Interviewer: The target is an MH2 domain-containing protein from Percomorphaceae: MTSGGHRSHWCSVAYWEQRTRVGRLYPAHEPSLSIFYDLPQGTGLCLRGSSSSVQQIRSKIGFGIILSREPDGVWVYNRSQHPVFVHSPTLDPPSARGLSVKRVMPGFSLKVFDYECSSWMAEHSVKPESQEGPWDPHSVRISFAKGWGPCYSRQFITSCPCWLEVLLNNHR

The starting minibinder is: QKISIDIPPYQQLSPEELLKKAKELERIFRRLLSSGDGKISKKRKEKLLFYIMWFRTRAERAMIDAWLKRQ

A model of the two together, with the target as the first chain:
């Protein structure tokens, strides 16, 4: 990423409720993006509104998360009062035995995407086997309050009531 | 019945190419609804609709990227 570039964005955030896209893509330009449901006078991406059918789970988003671009990758800080569940290709073990969905408890941070690891995987044509949808090596998936995958009752993220897809630009 | 979708490097596809893929999937979806006399499973229908939205979402991203580059 060039420091002299104009207002280049580093990702676009898609909000989903199960299999339904909600709202427009949100391009993130600043290094830190707050994504929340109920944060008075908050700036960033507010997920409040639209469908009432999932309002109880939406309320668990609360103060939400902070999504940050750092020199080594992308980090999530969970500012909500409930667990947040994350996956990206760089979180899977090298054996690729299964989907590695990580839990981020309230008040904790986790590196959810590693730029160097992603570059290595691309160079060596590594593909995770348990991805729903076409392979996307630059996608981070974040579900509020509900996990998915082999260790959870929901097998696919498209069964989660409130989730984000972070579409990363090239880290160059 | 599994649906296999070959994906070129999608990050290099234009918005038009991504929408073309979504339209191809929409045609397959309509054919399955017509031929099945309502027998297509709910799970298969939902999976196909998600793939259509997957390509439309990437098309939207490509349009935003192009617009921001012109700014």

Designer: The structures and binding effects are all computed, not measured, and may be mistaken.

Interviewer: What happens with K47->R, R58->Y and E60->Q in the binder's second helix?

Designer: K47 grazes target R19, R58 forms salt bridges with target D136 and E165, and E60 pairs with target R21 while contacting L25. Predicted affinity decreases sharply, so the parent stays. R47 still grazes R19, but Y58 and Q60 trade salt bridges for hydrogen bonds. Lost charge pairing is the likely cost.

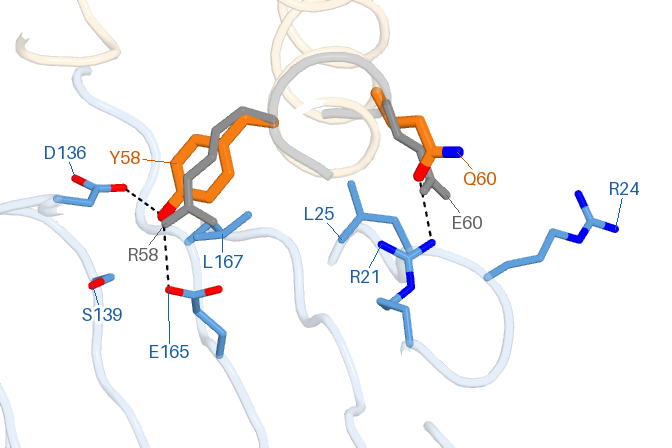
R58->Y and E60->Q, old side chains gray and new ones orange, with target R21, D136 and E165 in blue. Each close-up shows one of several predicted models, with close polar atoms joined by dashes; only those that persist from model to model count as bonds in the text.

Interviewer: And W54->F with K69->A?

Designer: W54 rests on target P134, while K69 has no stable contact. Predicted affinity increases, making this mutant the parent. F54 keeps P134, and the binder shifts, bringing its E46 against target F156 and T158. The smaller ring may allow that reseating, though neither change is tested alone.

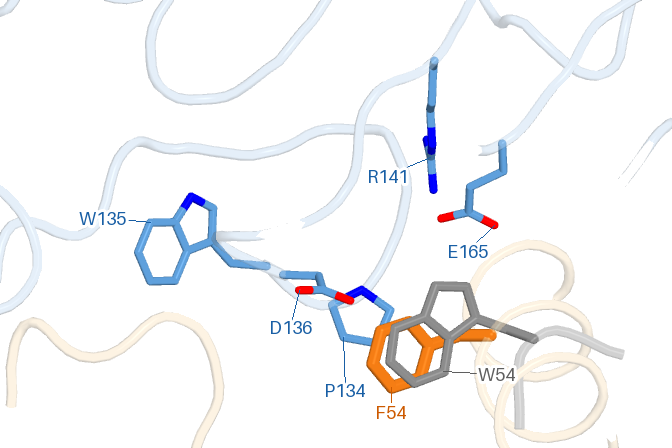
W54->F with target P134, W135 and D136.

Interviewer: What about F50->M?

Designer: In the shifted parent, F50 lies against target E132, G133 and F156 through T158. The change increases predicted affinity and is kept. M50 touches target P134 and F156, and binder K43 gains target Q155 and F156. A flexible hydrophobic chain probably fits between these loops better than a rigid ring.

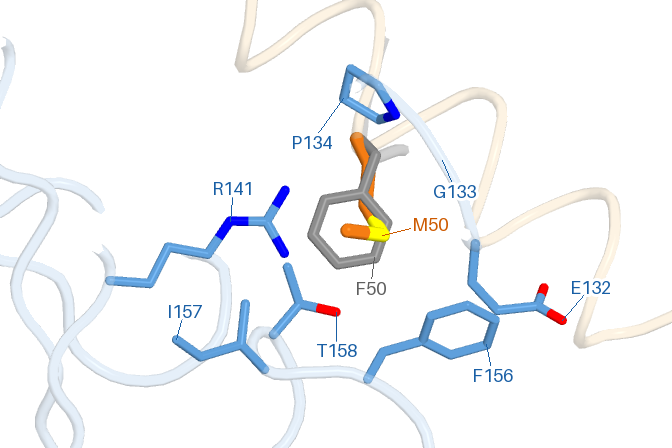
F50->M with target P134, F156 and T158.

Interviewer: How does E60->D fare?

Designer: E60 pairs with target R21 and both touches L25 and hydrogen-bonds to its backbone. Predicted affinity holds steady, and E60 stays. D60 loses the backbone bond but keeps the rest, suggesting that a shorter acid suffices.

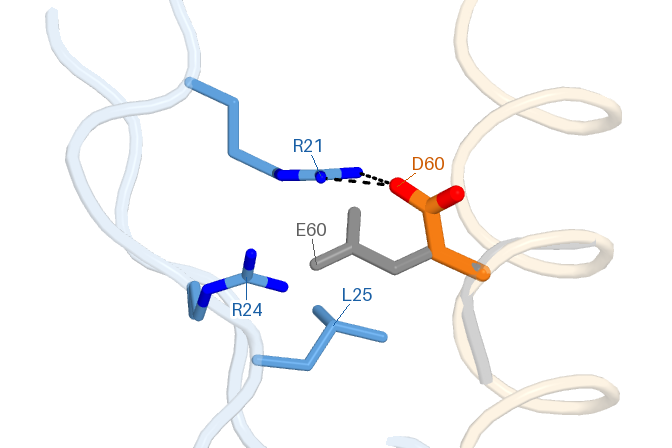
E60->D with target R21, R24 and L25.

Interviewer: Suppose we combine M50->Q, F54->V and R58->E.

Designer: M50 touches target P134 and F156, F54 touches P134 and D136, and R58 pairs with D136 and E165. Here predicted affinity decreases, and the mutant is dropped. Q50 and V54 retain only P134, while E58 puts negative charge beside D136. Repulsion and thinner packing could both contribute.

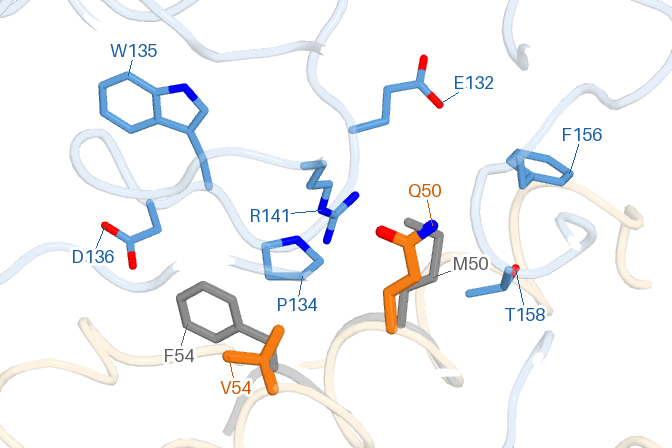
M50->Q and F54->V with target P134, D136 and F156.

Interviewer: What of I7->T, K43->H and T57->V?

Designer: I7, in a binder loop, meets target P134. K43 lies against target Q155 and F156, and T57 skims the target around W16. Predicted affinity is about the same, so none is kept. T7 loses its contact, H43 keeps F156 and hydrogen-bonds to target E132, and V57 settles against W16. Gains and losses may cancel.

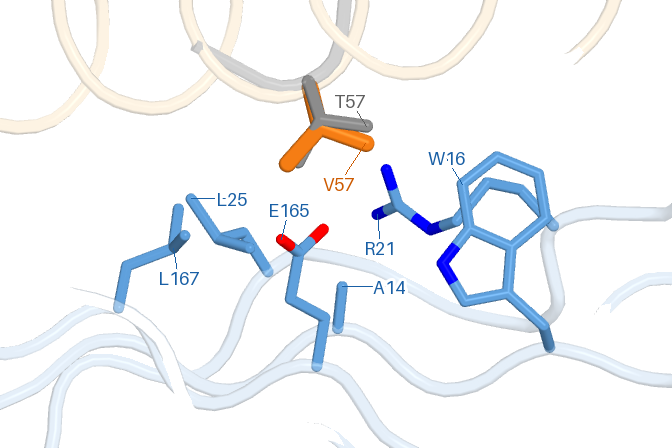
T57->V with target W16, R21 and L25.

Interviewer: And Q11->R, K47->I and I64->L?

Designer: Loop residue Q11 touches target H138, K47 lies along target E132 and F156, and I64 meets target L25. Predicted affinity increases, and all three enter the parent. R11 adds a hydrogen bond to H138, I47 keeps the same partners, and L64 also reaches target P27. Binder Y51 gains a hydrogen bond to target K127. The benefit may be shared among these sites.

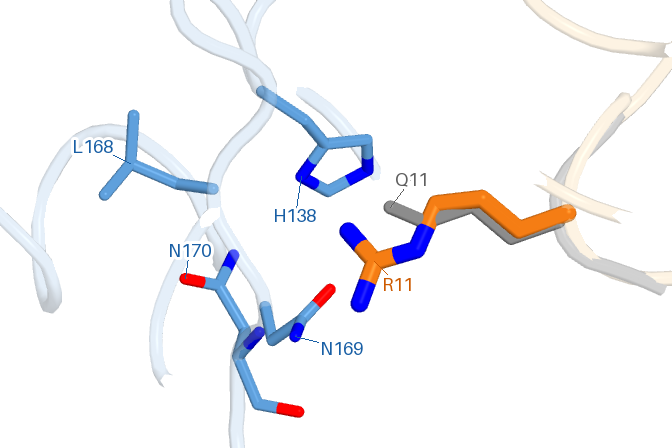
Q11->R with target H138, L168 and N169.

Interviewer: What do E46->F, L64->I and L68->R do?

Designer: E46 has a salt bridge to target R19, a hydrogen bond to T158 and contact with F156. L64 covers target L25 and P27, and L68 covers target H9 and P27. With these changes predicted affinity decreases, so the parent stands. F46 keeps only F156, I64 keeps only L25, and R68 instead hydrogen-bonds to target H29. Losing E46's polar bonds and uncovering P27 are plausible causes.

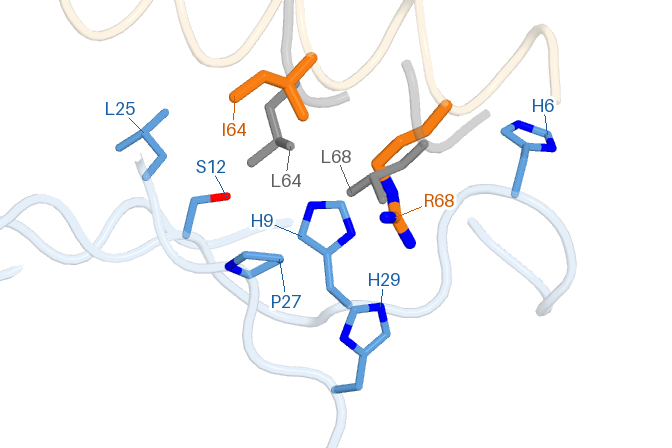
L68->R and L64->I with target H9, L25, P27 and H29.

Interviewer: How about M53->V, R58->K and R61->V?

Designer: M53 nestles among target W16, R19, T158 and W163, R58 bridges target D136 and E165, and R61 leans on target L167. There is a large decrease in predicted affinity, and none is kept. V53 loses R19, as does binder E46, while V61 touches target L25 and L167. K58 pairs with D136 but not E165, so positive charge alone may not replace arginine's broad, forked tip. The shorter V53 could also share the blame.

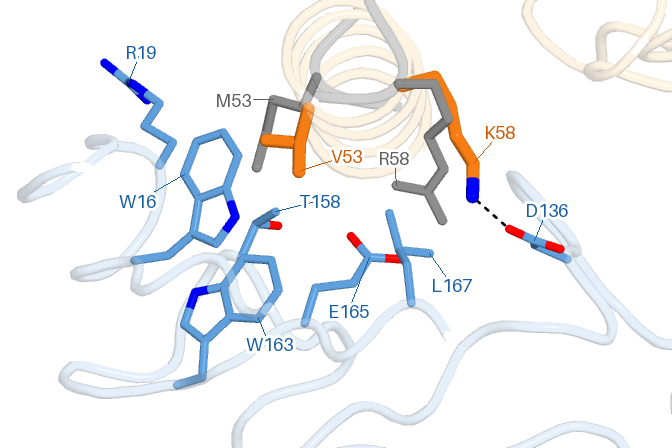
M53->V and R58->K with target W16, R19, D136 and E165.

Interviewer: What follows from S41->T with D65->N?

Designer: Loop residue S41 has no lasting target contact, and D65 hydrogen-bonds to target H9. Predicted affinity barely moves, leaving the parent in place. N65 keeps that bond, which apparently needs no charge, and binder R61 gains one to target N169.

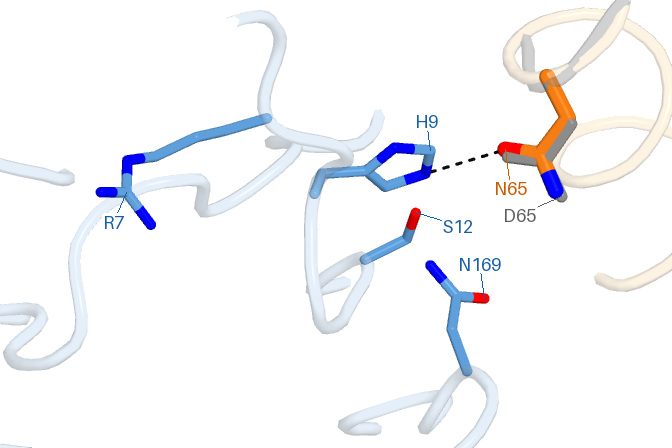
D65->N with target H9 and N169.

Interviewer: And D65->N with S14->T?

Designer: D65 bonds to target H9, while S14, also in a loop, has no regular target partner. Predicted affinity is level, so neither is adopted. The same bonds to target H9 and N169 appear, and T14 adds no contact.

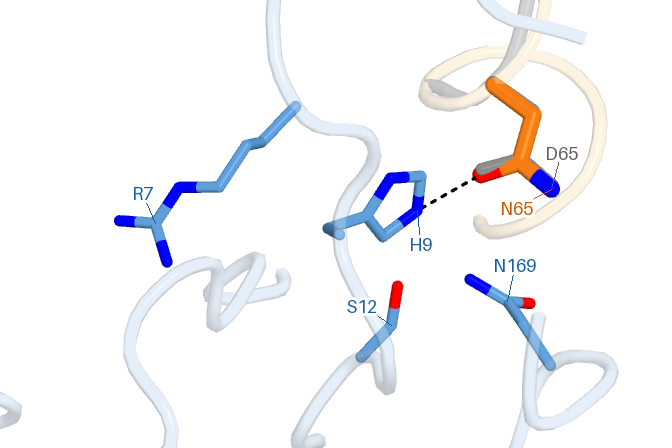
D65->N with target R7, H9 and S12.

Interviewer: What if D65->N comes with F29->Y?

Designer: F29, in the first helix, makes no stable target contact, whereas D65 has target H9. The parent stays, with predicted affinity essentially unchanged. Y29 finds no target partner and N65 keeps its own. Binder R61's bond to target N169 recurs, seemingly worth little.

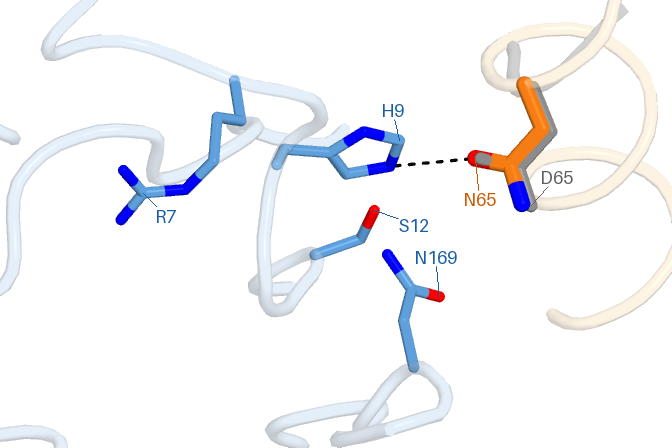
D65->N with target H9, S12 and N169.

Interviewer: How do E60->Q and L64->S compare with the parent?

Designer: E60 pairs with target R21 and touches L25, and L64 spans target L25 and P27. Predicted affinity is similar, and neither carries forward. Q60 hydrogen-bonds to R21 and keeps L25, while S64 loses contact. The contacts don't explain why that loss is tolerated. The result does point toward R58->Y, rather than E60->Q, as the first mutant's main problem.

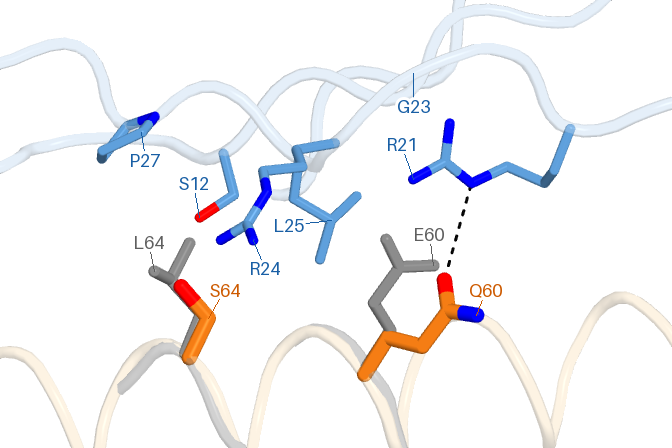
E60->Q and L64->S with target R21, L25 and P27.

Interviewer: What about Y51->F and R58->E?

Designer: Y51 lies over target G133 and P134, hydrogen-bonding to K127 and the G133 backbone. R58 holds target D136 and E165. The pair decreases predicted affinity and is set aside. F51 keeps the packing but lacks the bonding hydroxyl, E58 faces D136 with like charge, and binder I7 and R11 lose their contacts. Either change could be responsible.

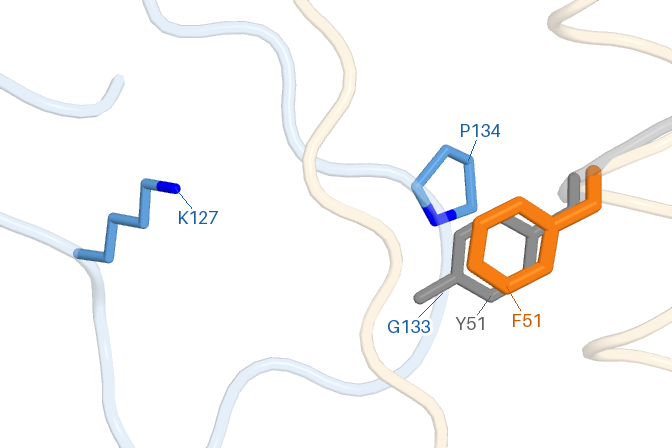
Y51->F with target K127, G133 and P134.

Interviewer: And Y51->I, R58->N and D65->N?

Designer: Y51 engages target K127, G133 and P134, R58 the two target acids, and D65 target H9. Predicted affinity decreases, so the parent remains. I51 keeps only P134, N58 has no steady partner, and N65 retains H9. Since D65->N looks harmless elsewhere, the loss probably comes from position 51, position 58 or both.

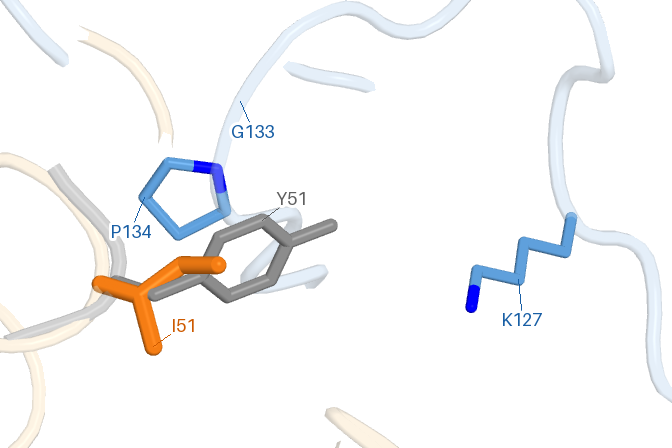
Y51->I with target K127, G133 and P134.

Interviewer: What happens with R30->E, R61->L and A66->E?

Designer: Of these, only R61 steadily touches the target, at L167. No real difference emerges in predicted affinity, and none is retained. L61 contacts target L25 and L167, while binder R11 moves from target H138 to the L168 backbone. Position 61 seems to supply packing more than charge.

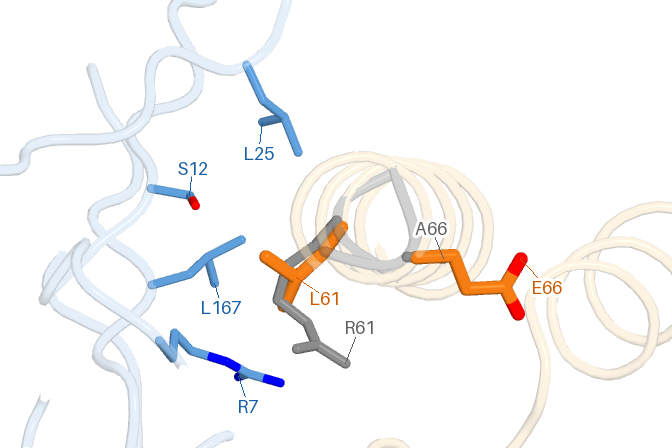
R61->L and A66->E with target R7, L25 and L167.

Interviewer: And L49->S with L68->I?

Designer: L49 just brushes target R19, and L68 rests on target H9 and P27. Predicted affinity is comparable, so the parent stays. S49 loses its faint contact and I68 keeps both partners, suggesting that either branched hydrophobic chain serves at 68.

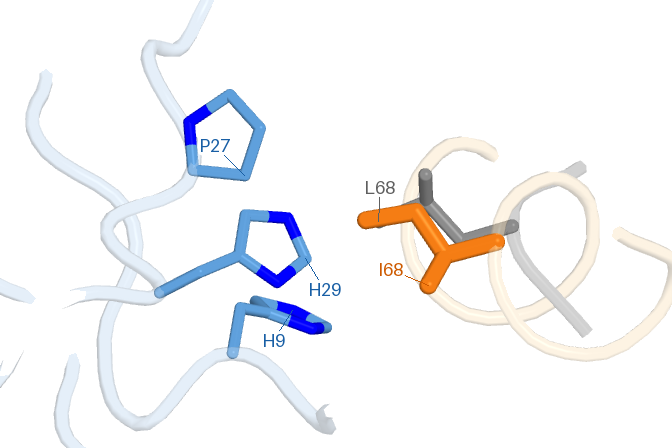
L68->I with target H9, P27 and H29.

Interviewer: Which design comes out best overall?

Designer: The one carrying Q11->R, K47->I, F50->M, W54->F, I64->L and K69->A. Its predicted affinity is far above that of the start, and its interface is modelled with confidence: QKISIDIPPYRQLSPEELLKKAKELERIFRRLLSSGDGKISKKRKEILLMYIMFFRTRAERAMLDAWLARQ

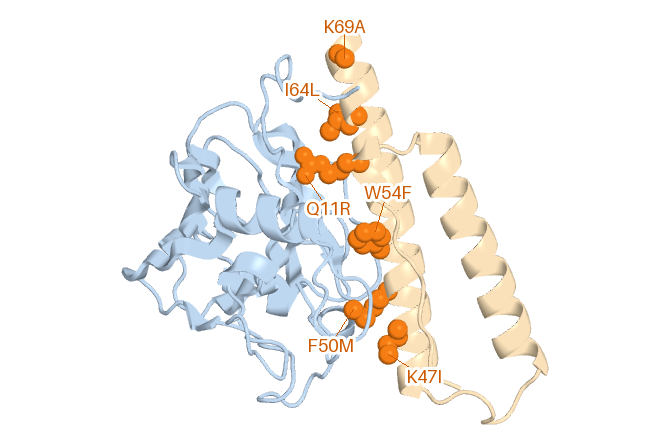
The final complex, target pale blue and binder pale orange, with side chains that differ from the start as orange spheres.

Interviewer: So what does this target want from a binder?

Designer: The predictions favor a helix with arginine at 58, bridging target D136 and E165. Every mutant replacing it fares worse, though each has other changes too. Around target P134 and F156 they favor methionine at 50, the only gain isolated by a single change, and probably phenylalanine at 54 and tyrosine at 51. Glutamate at 46 and methionine at 53 appear to suit the patch around target R19 and T158. Binder R11, I47 and L64 help as a group.

Binder positions 60, 61, 65 and 68 look more forgiving, accepting other polar chains at 60 and 65 and aliphatic ones at 61 and 68. The predictions argue against combinations that put an acid beside target D136, shrink the central hydrophobic side chains, or strip the polar bonds from binder E46 and Y51.